# Side-chain swaps at a nanobody interface with a *Porphyromonas macacae* protein

The target is the *Porphyromonas macacae* protein annotated as "Zn-ribbon-containing, possibly RNA-binding protein and truncated derivatives".

Target sequence, possibly a single domain: MRRAEPQRLGDVLDEWLTNEPELHERLMEAKLLQILPTALGPFEKFIAKKYVRDGILYLRMHSAAARQQLMTIREELRQKLNEQVGVELLRDIDIR

Starting nanobody, numbered sequentially along the chain: EVQLVESGGGLVQAGGSLRLSCVASGITSELKAMAWYRQPPGNERDWVATILNDWTDYADSVKGRFTVSRDNAKNTLYLQMNSLEPEDTATYYCWDMLRFIWGQGTLVTVSS

Here is the predicted structure of the unmutated complex.
């Protein structure tokens, strides 16, 4: 009876992802969207729509007051989200 | 290394007041975006209050009874809790949004 070698399978997946930059980017975008509710914290309740496209995180907010406040920390939030994801995924955050 | 340490929790009777403190150590910049959360026994962590610059926001359940404030000279976040109810019983945590760090928590028990 054979057992799969988890480390060997993990090594193959890592190499494949390194050689597939478009797939790697899609996986990092998915990771960012998974951590985003925690990272936004109390602002999550004001988000009507969120998505990532072309290195930009788009946040559509249904509270003008909350939007205005979140904009004051936009660059710091961008840097921290990239740190949490582990790559420089976001070049900007667009808050409307 | 940045650390957040909450204090000021304890046992208090319903209708009473407590003031929680969250002291940040190891920081080189001001406390900008901070929040209080609480975790009732056996439940998930719930948002309580937020402060960002001069803007504040509160959960409906605590609005009018709790006040969040900050003293950047002391690197300290405060939560003034008045008219406490047994439903306010929880471990209270401070959270720094921009540093993604939590404090260790301080227990508040409100007896009926």
């Amino acid at each position: 009876m054979r057992r799969a070698e988890p480390q060997r399978l993990g090594d193959v997946l890592d190499e494949w992802l390194t050689n597939e930059p478009e797939l790697h980017e899609r996986l990092m975008e998915a990771k960012l969207l998974q951590i985003l509710p925690t990272a936004l914290g109390p602002f999550e309740k004001f988000i009507a729509k969120k998505y990532v496209r072309d290195g930009i995180l788009y946040l559509r907010m249904h509270s003008a007051a909350a939007r205005q406040q979140l904009m004051t920390i936009r660059e710091e939030l961008r840097q921290k989200l990239n740190e949490q994801v582990g790559v420089e995924l976001l070049r900007d955050i667009d808050i409307r | 290394e940045v650390q957040l340490v909450e204090s000021g929790g304890g046992l208090v009777q319903a209708g009473g007041s407590l003031r929680l403190s969250c002291v940040a150590s190891g920081i080189t910049s001001e406390l900008k975006a901070m929040a209080w959360y609480r975790q009732p026994p056996g439940n998930e962590r719930d948002w309580v209050a937020t402060i960002l610059n001069d803007w504040t926001d509160y959960a409906d359940s605590v609005k009018g009874r709790f006040t969040v404030s900050r003293d950047n000279a002391k690197n300290t976040l405060y939560l003034q809790m008045n008219s406490l109810e047994p439903e306010d019983t929880a471990t209270y945590y401070c959270w720094d949004m921009l540093r993604f760090i939590w404090g260790q928590g301080t227990l508040v028990t409100v007896s009926s």

All structures and effects on binding are computed rather than measured, and reflect how a structure prediction model judges the interface.

## Aromatic and charged contacts in CDR2 and CDR3

The first variant combines the binder swaps W55→N in CDR2 and F100→A in CDR3, and predicted affinity decreases sharply. In the starting design, W55 rests against target F43 and Q69, and F100 against target A39, K80 and Q84. The variant cannot be placed reliably, and neither swap can be blamed alone. The starting design remains the template, the best design so far and the basis for each new variant.

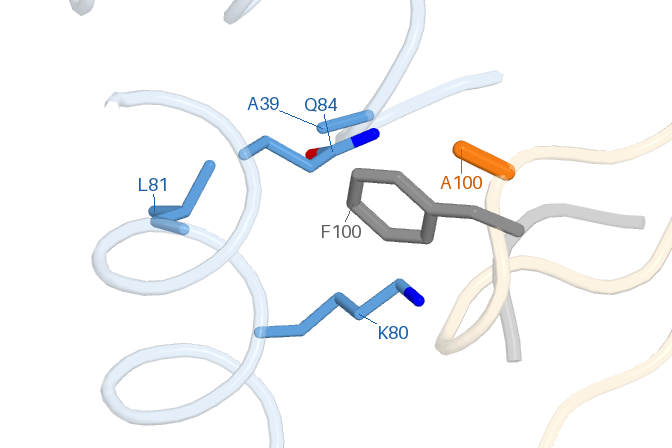
Binder F100→A near target A39, K80 and Q84, with the old side chain gray, the new one orange and target residues blue. Throughout, dashed lines are the polar contacts of just the one model drawn; the text follows the consensus of the predictions, so the two can differ.

The CDR3 swap W95→M is expected to reduce affinity greatly. Tryptophan lies over target G41, whereas the methionine variant has no dependable docked position. Glycine leaves the backbone exposed, and a broad ring may cover it better than a flexible chain.

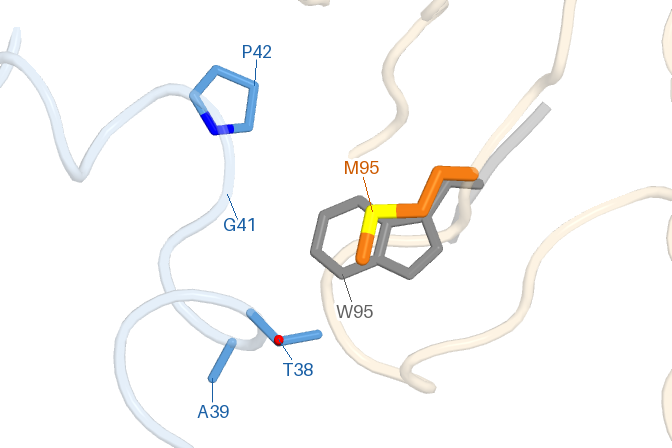
Binder W95→M beside target T38, A39, G41 and P42.

With F100→T alone, the modelled interaction gets stronger. The ring's packing against target A39, K80 and Q84 gives way to a hydrogen bond with K80, suggesting that a small polar residue suits this partly polar patch. This variant becomes the template.

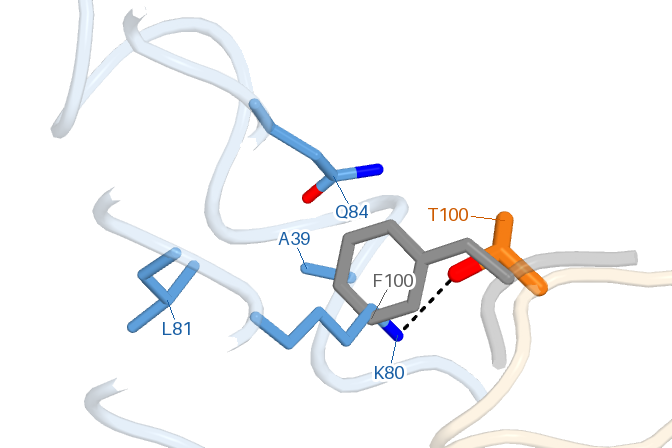
Binder F100→T near target A39, K80 and Q84.

In CDR2, D57→Y is predicted to impair binding severely. Aspartate forms a salt bridge with target K45, while tyrosine lies against K45 and F46. The new packing apparently fails to repay the lost charge pair in this template, although the cost could also come from accommodating tyrosine's hydroxyl.

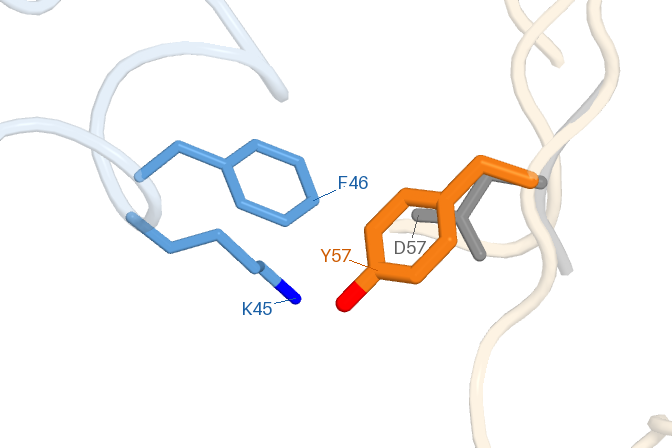
Binder D57→Y beside target K45 and F46.

## The surface around target F43 and I73

A variant carrying L98→F in CDR3 is less likely to bind, by the model. Both side chains meet target I73 and E76, so the contacts do not explain the difference. Leucine's shape may simply fit this helix better.

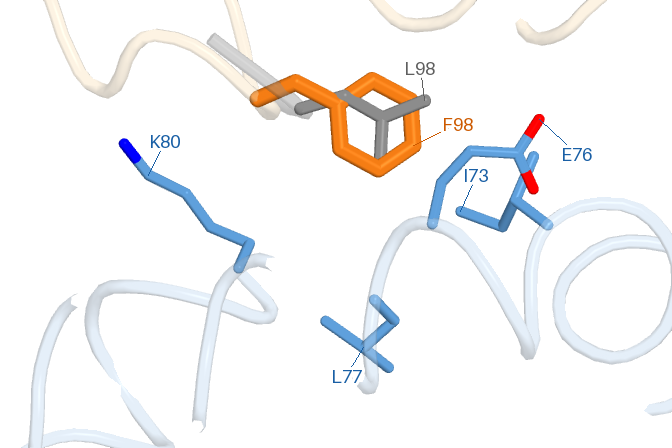
Binder L98→F with target I73, E76, L77 and K80.

Pairing T50→M in CDR2 with M97→N in CDR3 weakens the modelled interaction. Binder position 50 extends its reach from target P42 to F43 and F46. Binder N97 keeps target F43, but trades methionine's packing on L40 and I73 for hydrogen bonds to the backbone of A39 and L40. These bonds may be poor compensation for nonpolar packing, though the swaps are not separated.

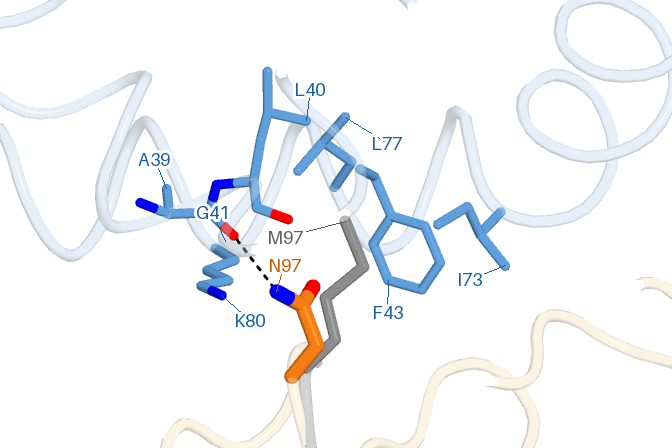
Binder M97→N among target A39, L40, F43, I73 and K80.

When T50→N accompanies L98→F, predicted affinity falls steeply. Binder N50 touches target F43 as well as P42. Binder F98 keeps leucine's partners and makes a backbone hydrogen bond to target K80, while binder T100 loses its own bond there. The result is poorer than with L98→F alone, which suggests an added cost from placing an amide against nonpolar residues.

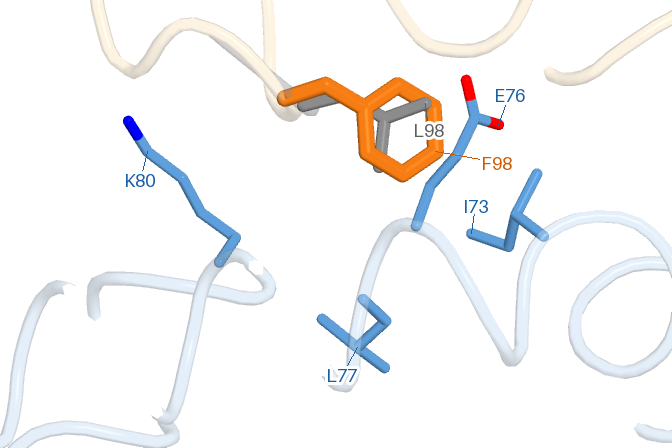
Binder L98→F, from the paired variant, beside target I73, E76 and K80.

Together, L52→F in CDR2 and L98→N are expected to reduce affinity markedly. In the template, L52 meets target F43, Q69 and I73, and L98 meets target I73 and E76. No reliable complex emerges, so crowding by the ring and loss of nonpolar contact are only possible explanations.

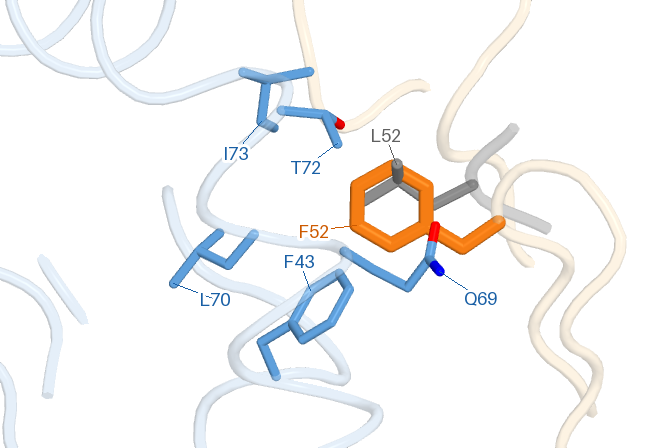
Binder L52→F near target F43, Q69, L70 and I73.

The CDR1 swaps K32→H and A33→Y make the modelled interaction much weaker. Lysine packs against target I73 and forms a salt bridge with E76, which histidine only grazes. Tyrosine reaches target F43 and I73, where alanine hardly touched I73, but binder W95 loses target P42 and binder T100 loses its hydrogen bond. Both the missing charge and the added bulk may contribute.

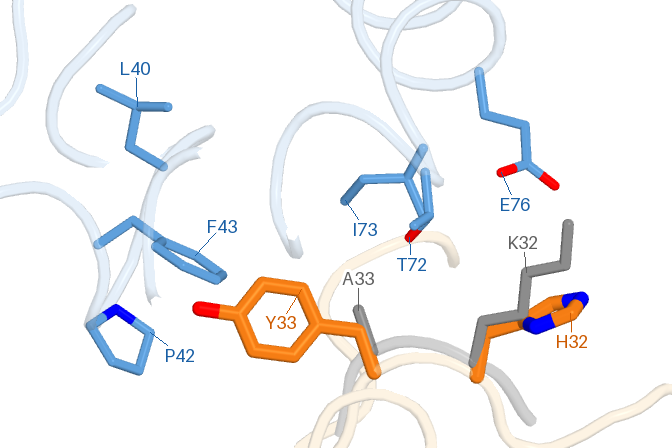
Binder K32→H and A33→Y with target P42, F43, I73 and E76.

## CDR2 and the helix from target P42 to F46

Combining T50→A and I51→N is predicted to improve binding. Alanine keeps threonine's contact with target P42 and adds F43. Binder N51 only brushes target F43, where isoleucine had no consistent contact. Nearby, binder A33 gains target F43 and binder A35 and Y37 gain target P42, although binder M97 loses target I73. A smaller residue at 50 may let the surfaces settle closer, but its effect is not isolated. Both swaps enter the template.

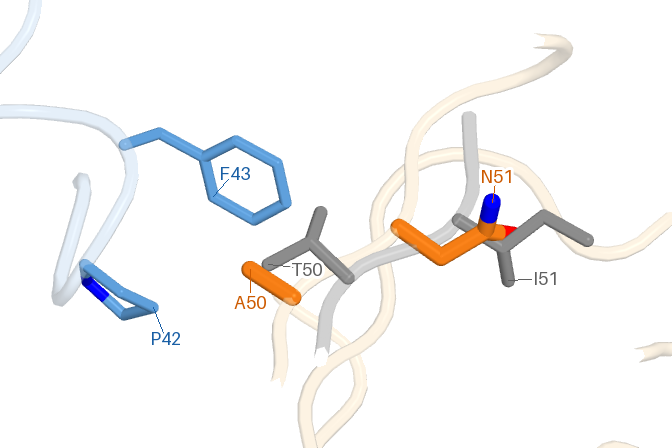
Binder T50→A and I51→N beside target P42 and F43.

With W55→L and D57→F, predicted affinity increases. Leucine retains tryptophan's contacts with target F43, F46 and Q69 and adds A66. Phenylalanine gives up the salt bridge to target K45 and spreads across P42, F43, K45 and F46, so that bridge is dispensable here. The contrast with D57→Y could reflect the absent hydroxyl, the smaller neighbour at 55 or the altered template. Both swaps are carried forward.

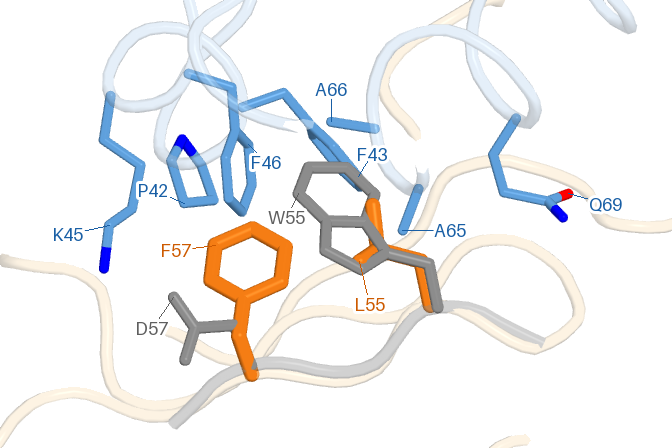
Binder W55→L and D57→F with target P42, F43, K45, F46, A66 and Q69.

## CDR3 and the surrounding loop contacts

The swap M97→V is expected to reduce affinity substantially. Valine preserves the packing on target F43 and the backbone hydrogen bond to K80, but no longer reaches L40. Binder W95 also loses target A39 and P42. Methionine's length seems to support both its own fit and that of the nearby ring.

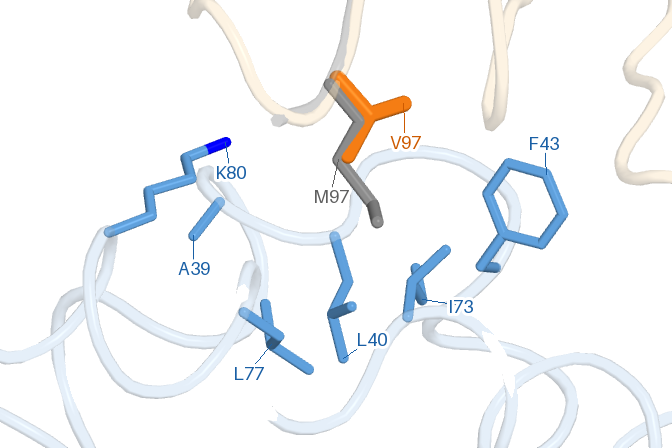
Binder M97→V among target A39, L40, F43 and K80.

By the model, a variant with L98→H and T100→I is far less likely to bind. Template L98 now nestles against target I73, E76 and L77, and T100 hydrogen-bonds to target K80. The swaps make one site more polar and strip the other of its hydroxyl, but the new contacts cannot be assigned with confidence.

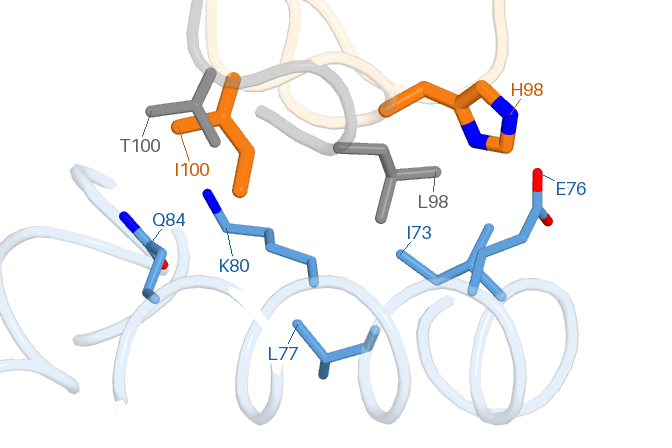
Binder L98→H and T100→I, laid onto the template's pose, near target I73, E76, L77 and K80.

On its own, L98→V greatly weakens the modelled interaction and leaves the binder's position uncertain. Valine is nonpolar but shorter, and may be unable to span target I73, E76 and L77 as leucine does. Hydrophobicity alone appears insufficient here.

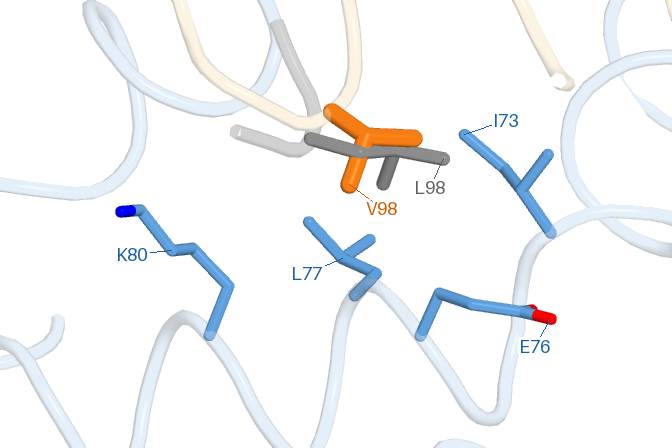
Binder L98→V beside target I73, E76, L77 and K80.

Introducing L55→E with L98→R is predicted to impair binding heavily. The template leucines cover largely nonpolar patches, one including target F43, F46 and A66, the other target I73 and L77. Burying charge there is plausibly costly despite nearby target E76, though no trustworthy complex is available to show it.

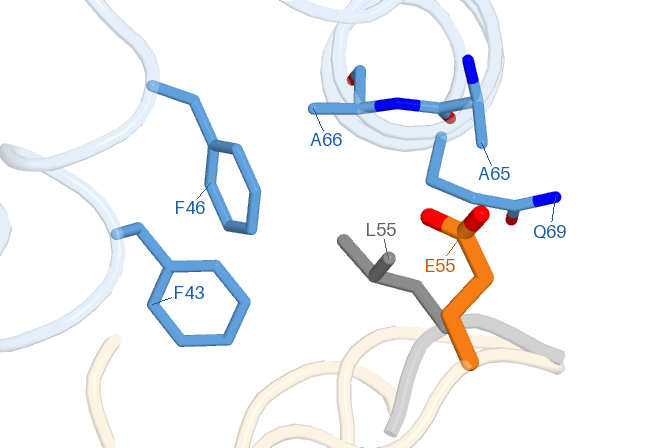
Binder L55→E, laid onto the template's pose, near target F43, F46, A66 and Q69.

For A35→I in CDR1 with N53→E in CDR2, predicted affinity drops sharply. Template A35 sits against target P42, and N53 hydrogen-bonds to target Q69 and T72. Isoleucine may crowd the proline, and glutamate cannot donate hydrogen bonds as asparagine does, but the variant's uncertain placement leaves the cause open.

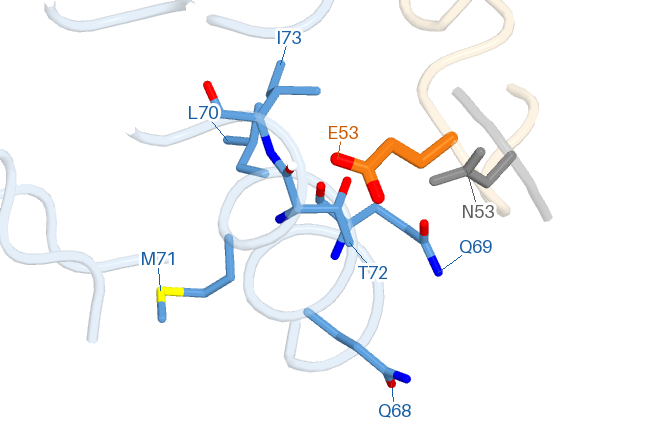
Binder N53→E, laid onto the template's pose, near target Q69, T72 and I73.

## The interface as a whole

The best design carries T50→A, I51→N, W55→L, D57→F and F100→T. Its interface is confidently modelled, and it is predicted to bind far better than the starting nanobody.

Its sequence is: EVQLVESGGGLVQAGGSLRLSCVASGITSELKAMAWYRQPPGNERDWVAANLNDLTFYADSVKGRFTVSRDNAKNTLYLQMNSLEPEDTATYYCWDMLRTIWGQGTLVTVSS

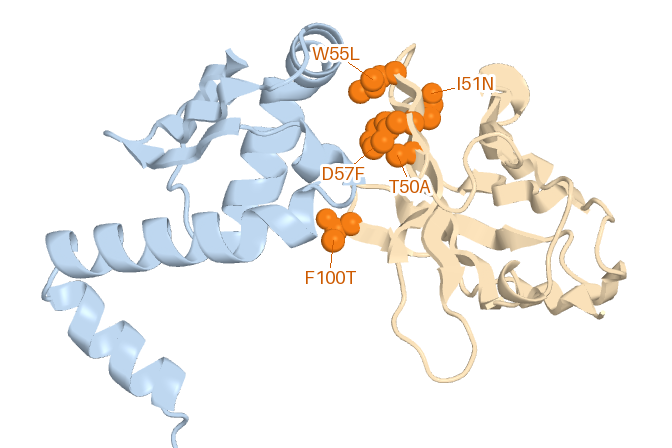
The final complex, with the target pale blue, the binder pale orange and side chains that differ from the start as orange spheres.

The predictions favor a closely fitted nonpolar surface over target P42, F43 and F46. The binder supplies small residues at 33, 35 and 50, leucines at 52 and 55, phenylalanine at 57, and framework Y37 and W47, although the support for the changes here comes from paired swaps. Single swaps give clearer evidence in CDR3, favoring a broad ring at 95 over target G41, a long nonpolar chain at 97 reaching target L40, and leucine at 98 against target I73 and L77.

Around this core, the favored design keeps polar partners: binder K32 for target E76, binder N53 for target Q69 and T72, and binder T100 for target K80. The predictions argue against replacing L98 or shrinking W95 or M97. More tentatively, they disfavor bulk at binder 33, 35 and 52, polar side chains at 55 and 97, and giving up a salt bridge without well-fitted packing in its place.